# Nanobody design against an archaeal phosphomevalonate dehydratase small subunit

Target: MKHIQLKGRTISKGQVEGEAIVSHKPISFLGGVNDDGIIIDKENELYGKSIKDKIFVFPTGKGSTVGSYVIYALAKKGILKGIINSQCEVIVATGAILGKIPLVDNIDISKINNGDRVIINGDNGTIKLFKEE

Starting nanobody, numbered sequentially along the chain: QVQLVESGGGLVQAGGSLRLSCAASGSISRLNTMGWYRQAPGKERELVAAIDPNGATDYADSVKGRFTISRDNAKNTVYLQMNSLKPEDTAVYYCNFIDHRYIGGRLYVDQYWGKGTPVTVSS

Predicted starting complex, target first:
């Protein structure tokens, strides 16, 4: 088992480990993710998939700042555990900070595949990514 | 400092209606997001509804179709119209404002809570 360390920017502190679920499209938490953590945006490649118990990897957020409340609610339910972004924007950053969800951005998310095991270290801004050789 | 003052709570019979309001005093950015939470005895506080500055909304499934959130941006006031009330809607209702600022490229997030207004729905 080989691992790669990626260095980014801490948006929200904390450490978490999990399996990556990766969207290559921006995510709107208002209207794109439901209360159970299911992707309900029919235009997203993850439509119908669950983010529960996974590290959610996507390029950036979009849409309404109500999405910050959605993120906060998902955090309180224990559904959303960690986020990796290419470039984090205010909606996702706000929700993650309030929900105490570890979040690191400035990461080349093309290096992360669905199912990869990842560790977010939001205390030093690093991602440990485990790859099969 | 920001202070939030709720009003409009009380005792109402099932099937009845109440209108909650919450006014913010103090300095709040134009990009704030407003919401209502509720907490029943022995339960966690839960989001009921939220609204952004442009009027985009979200609701808890348990209140969709019965509750309507709205806002008056000029007064920094958020409203919750609660119709077809049920005994399970009994809770203390809290307004919530999320405000954020960038200072030197760093995001600062402020969350403000009201003191709460009790709502009791009798059967």
């Amino acid at each position: 088992m080989k691992h790669i360390q990626l260095k980014g920017r801490t948006i929200s502190k904390g450490q978490v480990e999990g399996e990556a679920i990766v969207s290559h499209k921006p995510i709107s938490f208002l209207g794109g993710v439901n209360d159970d953590g299911i992707i309900i945006d029919k235009e997203n490649e993850l439509y119908g998939k669950s983010i529960k118990d996974k590290i959610f990897v996507f390029p950036t957020g979009k849409g309404s700042t109500v999405g910050s409340y959605v993120i906060y609610a998902l955090a309180k339910k224990g559904i959303l555990k960690g986020i990796i972004n290419s470039q984090c924007e205010v909606i996702v950053a706000t929700g993650a900070i309030l929900g105490k969800i570890p979040l690191v951005d400035n990461i080349d998310i093309s290096k992360i595949n669905n199912g990869d095991r990842v560790i977010i270290n939001g205390d030093n801004g690093t991602i440990k990514l485990f790859k099969e050789e | 400092q920001v202070q939030l003052v709720e009003s409009g709570g009380g005792l109402v019979q099932a099937g009845g209606s109440l209108r909650l309001s919450c006014a913010a005093s103090g300095s709040i950015s134009r990009l704030n997001t407003m919401g209502w939470y509720r907490q029943a005895p022995g339960k966690e506080r839960e989001l009921v509804a939220a609204i952004d500055p442009n009027g985009a909304t979200d609701y808890a499934d348990s209140v969709k179709g019965r509750f309507t959130i709205s806002r008056d941006n000029a007064k920094n006031t958020v409203y919750l119209q609660m119709n077809s009330l049920k005994p399970e809607d009994t809770a203390v209702y809290y307004c919530n404002f999320i405000d954020h600022r960038y200072i030197g490229g760093r995001l600062y997030v402020d969350q403000y809570w009201g003191k709460g207004t009790p709502v009791t729905v009798s059967s």

All structures and changes in binding here come from prediction, not measurement.

## 1. D52N/P53T

The starting design is the first template, meaning the best design so far. In its CDR2, Asp52 hydrogen-bonds to target Ser64 and Pro53 grazes target Thr65. What does D52N/P53T do?

Result: Predicted binding is far weaker, and the mutant cannot be placed reliably on the target. Losing the charge or the proline's rigidity could be responsible; the pair does not separate them.

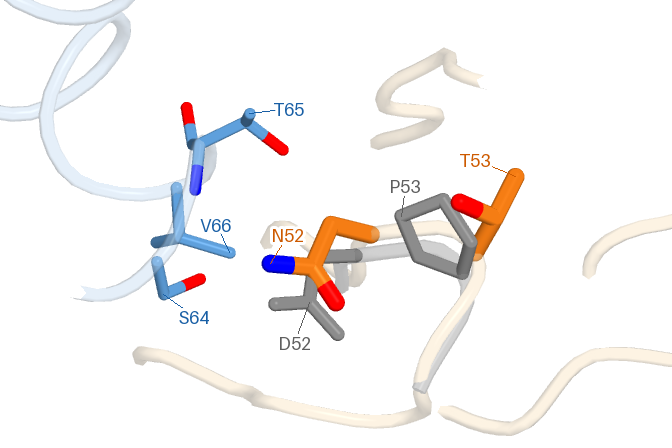
D52N/P53T overlaid on the template's pose near Ser64, Thr65 and Val66, with old side chains gray, new ones orange and target residues blue. Dashes in these pictures mark polar contacts in a single prediction; a bond that most other predictions lack is treated as absent in the text.

## 2. D58L

Asp58 in CDR2 rests against target Leu30, near the like charge of target Asp35. How does D58L fare?

Result: It scores far below the template, with no dependable binding mode. The contacts do not explain this, since leucine should relieve the repulsion.

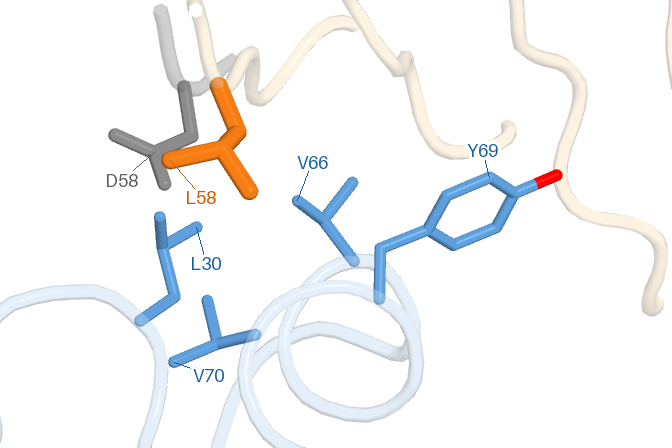
D58L with target Leu30, Val66, Tyr69 and Val70.

## 3. D52Y

What happens when D52Y puts an aromatic ring in place of the aspartate bonded to target Ser64?

Result: The modelled interaction gets much weaker, and the pose is uncertain. Tyrosine is probably too large to reproduce aspartate's short polar contact.

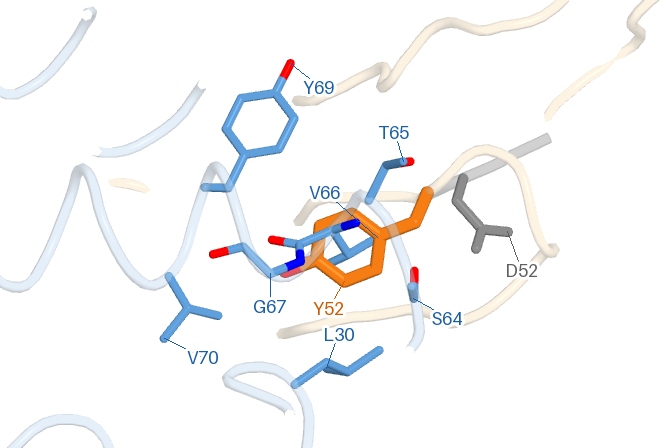
D52Y overlaid on the template's pose near target Ser64, Thr65 and Val66.

## 4. G35L

Gly35 in CDR1 hydrogen-bonds through its backbone to target Tyr69. What is the effect of G35L?

Result: Predicted affinity is much lower, and no trustworthy complex emerges. A side chain here may take up space that Tyr69 needs.

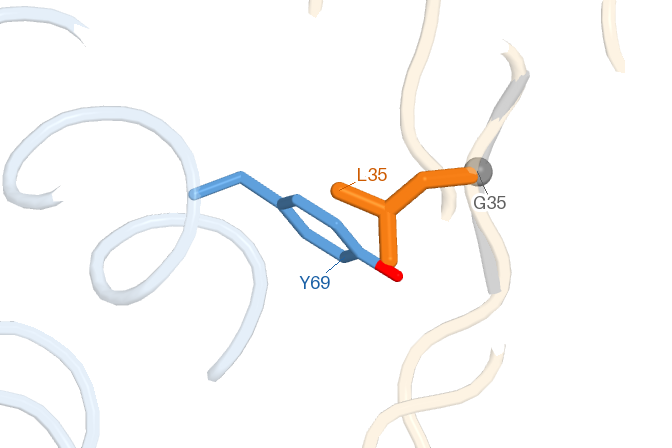
G35L overlaid on the template's pose beside target Tyr69.

## 5. D52I

D52I makes the binder's partner for target Ser64 branched and hydrophobic. How does this mutant compare?

Result: It scores far below the template and lacks a reliable pose. Isoleucine's side chain cannot hydrogen-bond, and with the other substitutions here, this suggests a need for a small, charged acceptor.

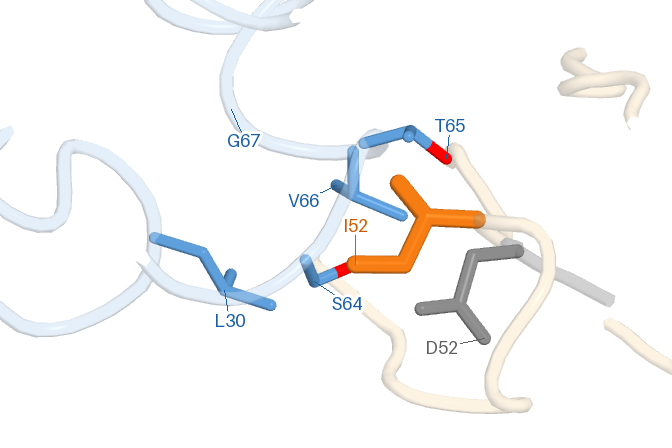
D52I overlaid on the template's pose near target Ser64, Thr65 and Val66.

## 6. A50I

Ala50 in CDR2 lies against target Val66 and Tyr69. What follows from enlarging it with A50I?

Result: The predicted effect is strongly negative, leaving the binding mode unresolved. Alanine's methyl group may already fill the available space.

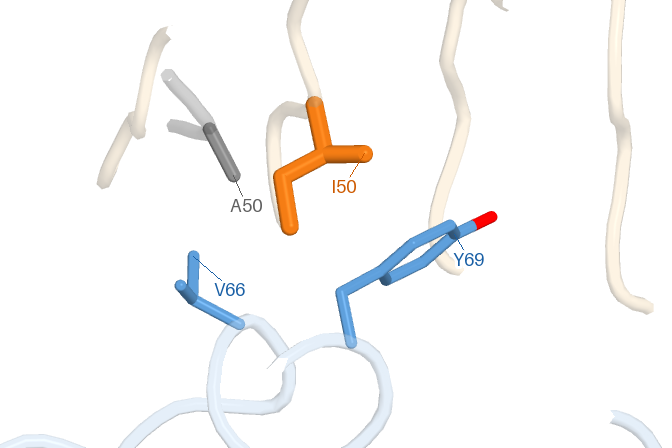
A50I with target Val66 and Tyr69.

## 7. G35I

What does G35I do at the glycine whose backbone bonds to target Tyr69?

Result: Predicted binding is again far weaker, without a credible pose. Like leucine, isoleucine probably crowds the target's ring.

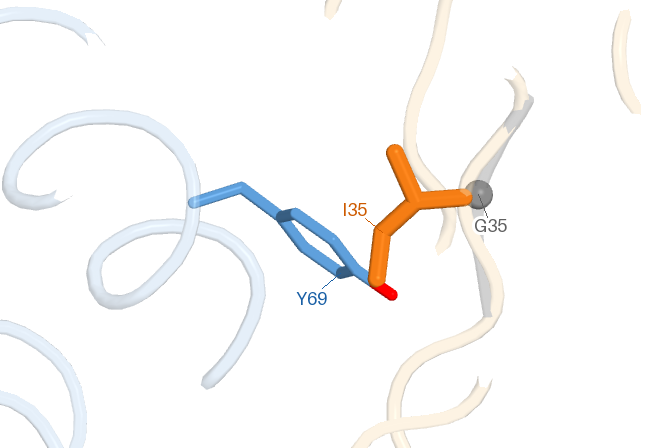
G35I overlaid on the template's pose beside target Tyr69.

## 8. I51L/N96R

Ile51 in CDR2 only brushes target Val66. Asn96 in CDR3 lies against target Tyr69, hydrogen-bonding to it through both side chain and backbone. How does I51L/N96R fare?

Result: The modelled interaction gets much weaker, and placement is unreliable. A long, charged arginine could disrupt the fit around Tyr69, but neither substitution is tested alone.

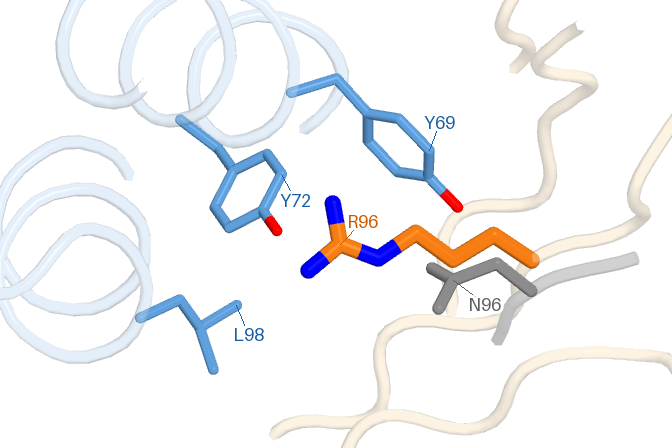
N96R with target Tyr69, Tyr72 and Leu98.

## 9. L107Y

Leu107 in CDR3 contacts Val90 and Ala93 on a target helix. What does L107Y change?

Result: Predicted affinity is higher, and this mutant becomes the template. Tyr107 keeps those contacts and reaches target Ile11 and Glu89, while binder Tyr102 gains a hydrogen bond to target Arg9. The broader coverage seems to outweigh the loss of binder Tyr37's contact with target Tyr72 and of Asn96's backbone bond to Tyr69.

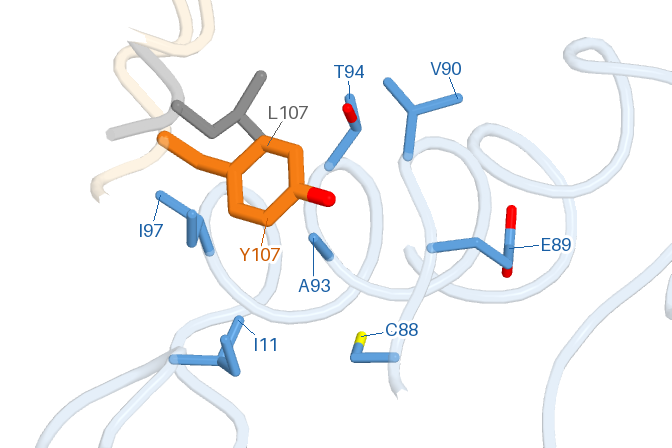
L107Y with target Ile11, Glu89, Val90 and Ala93.

## 10. F97M

Phe97 in CDR3 has no consistent contact with the target. What is the effect of F97M?

Result: Predicted binding is essentially unchanged, so the template stays. Met97 grazes target Tyr69 and binder His100 gains a hydrogen bond to target Ser68, apparently with little net benefit.

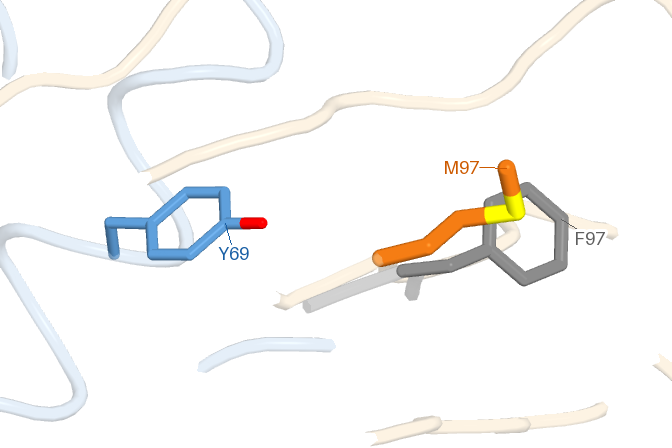
F97M with target Tyr69.

## 11. G35D

In the current template, Gly35 makes only light contact with target Tyr69. What happens with the acidic substitution G35D?

Result: The mutant scores far below the template and has no dependable pose. Acidic and hydrophobic side chains fare alike here, which points to a lack of room.

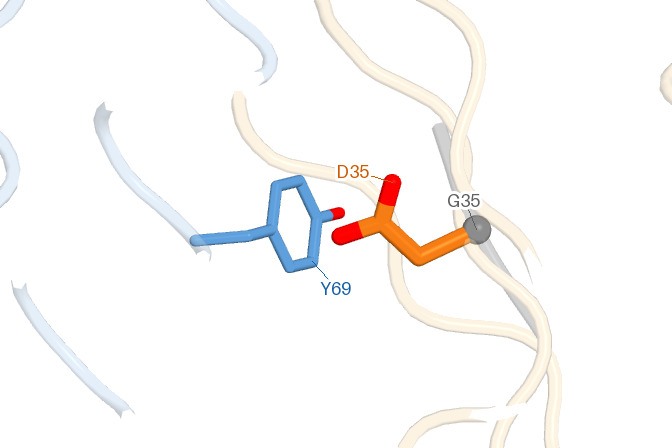
G35D overlaid on the template's pose beside target Tyr69.

## 12. H100V

His100 in CDR3 sits against target Val90. How does H100V compare?

Result: The modelled interaction gets stronger, and H100V joins L107Y in the template. Val100 touches both Val90 and Thr94 of the target. A compact, nonpolar side chain probably suits this helix face better than a polar ring.

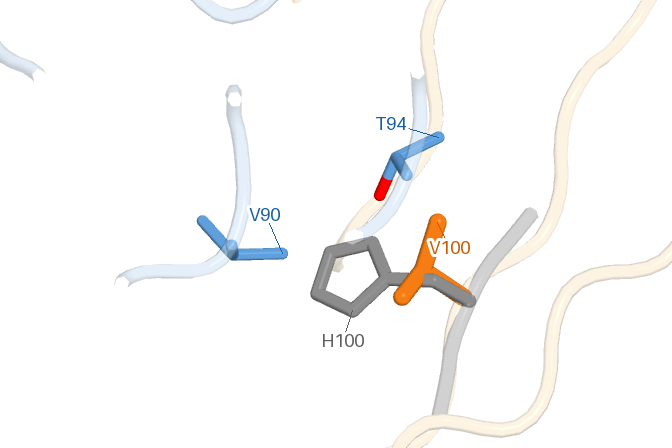
H100V with target Val90 and Thr94.

## 13. Y107D

Binder Tyr107 covers target Ile11, Glu89, Val90 and Ala93. What does Y107D do?

Result: Predicted affinity is far lower, with the pose in doubt, and Tyr107 stays. Aspartate likely gives up the ring's packing while bringing negative charge to a largely nonpolar patch beside Glu89.

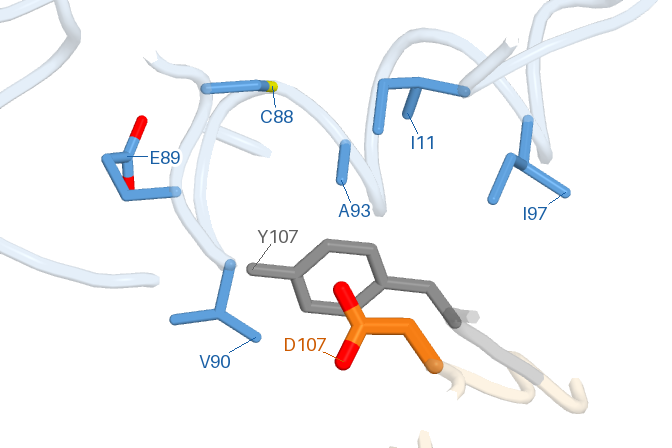
Y107D overlaid on the template's pose near target Ile11, Glu89, Val90 and Ala93.

## 14. F97S

Binder Phe97 now skims target Tyr69. What follows from shrinking it with F97S?

Result: The predicted effect is neutral, and the template is retained. Ser97 touches Tyr69 just as lightly. Phenylalanine, methionine and serine perform similarly, so this side chain seems to contribute little.

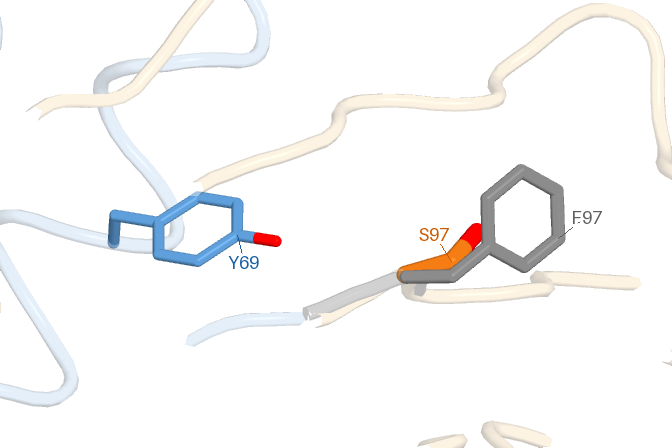
F97S with target Tyr69.

## 15. T33L/D58L

Thr33 in CDR1 hydrogen-bonds to target Thr65, contacts Val66 and Tyr69, and bonds to Tyr69 through its backbone. Asp58 in CDR2 lies against target Leu30. How does T33L/D58L fare?

Result: Predicted binding is stronger, and both substitutions are kept. Leu33 rests against Thr65 and Tyr69 without the hydrogen bonds, and Leu58 meets Val66. Binder Asp52 now touches Val66 and bonds to the side chain and backbone of Thr65. Contacts are lost between binder Ala50 and target Val66, Asn96 and Tyr69 (packing only), and Val100 and Val90.

Asp52 may be taking over Thr33's polar role while the leucines supply packing. D58L alone scores far below the starting design, so its effect appears to depend on T33L, the CDR3 substitutions or both. Neither leucine can be credited separately.

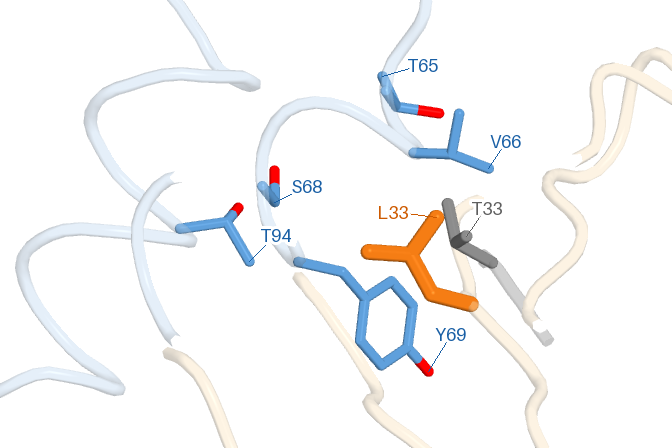
T33L with target Thr65, Val66 and Tyr69.

## The final design

The best design carries T33L/D58L/H100V/L107Y. It scores far above the starting design, and its interface is predicted with confidence.

Final sequence: QVQLVESGGGLVQAGGSLRLSCAASGSISRLNLMGWYRQAPGKERELVAAIDPNGATLYADSVKGRFTISRDNAKNTVYLQMNSLKPEDTAVYYCNFIDVRYIGGRYYVDQYWGKGTPVTVSS

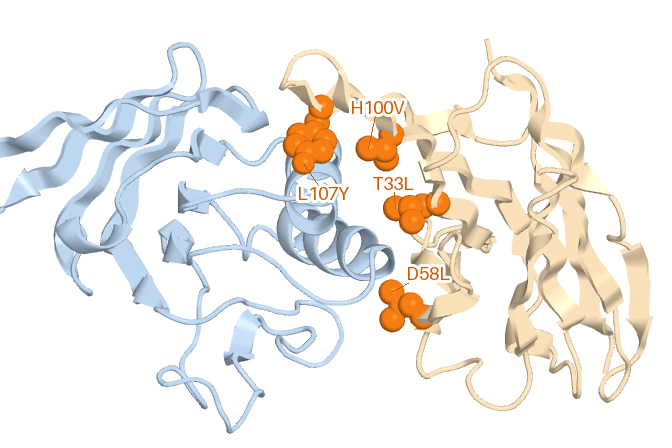
The final complex, with the target pale blue, the binder pale orange and side chains that differ from the start as orange spheres.

## What the target wants

The predictions favor a close fit around target Tyr69, made by binder Leu33, Tyr37, Leu47, Ala50, Asn96 and Ile98. Here they favor glycine at 35, alanine at 50 and keeping the hydrogen-bonding Asn96. Target Ser64 and Thr65 suit the short, acidic Asp52. Leucines at 33 and 58 are favored as a pair, with the new CDR3 in place.

The target helix from Val90 to Leu98 suits largely nonpolar CDR3 side chains: Ile98, a compact Val100, Val109 and an aromatic Tyr107 that also reaches Ile11. Binder Tyr102 and Gln111 add hydrogen bonds to target Arg9 and Tyr72, while position 97 tolerates varied side chains.

The predictions disfavor added bulk at 35 or 50, replacing Asp52, an aspartate at 107, the I51L/N96R pair, and D58L alone on the starting design.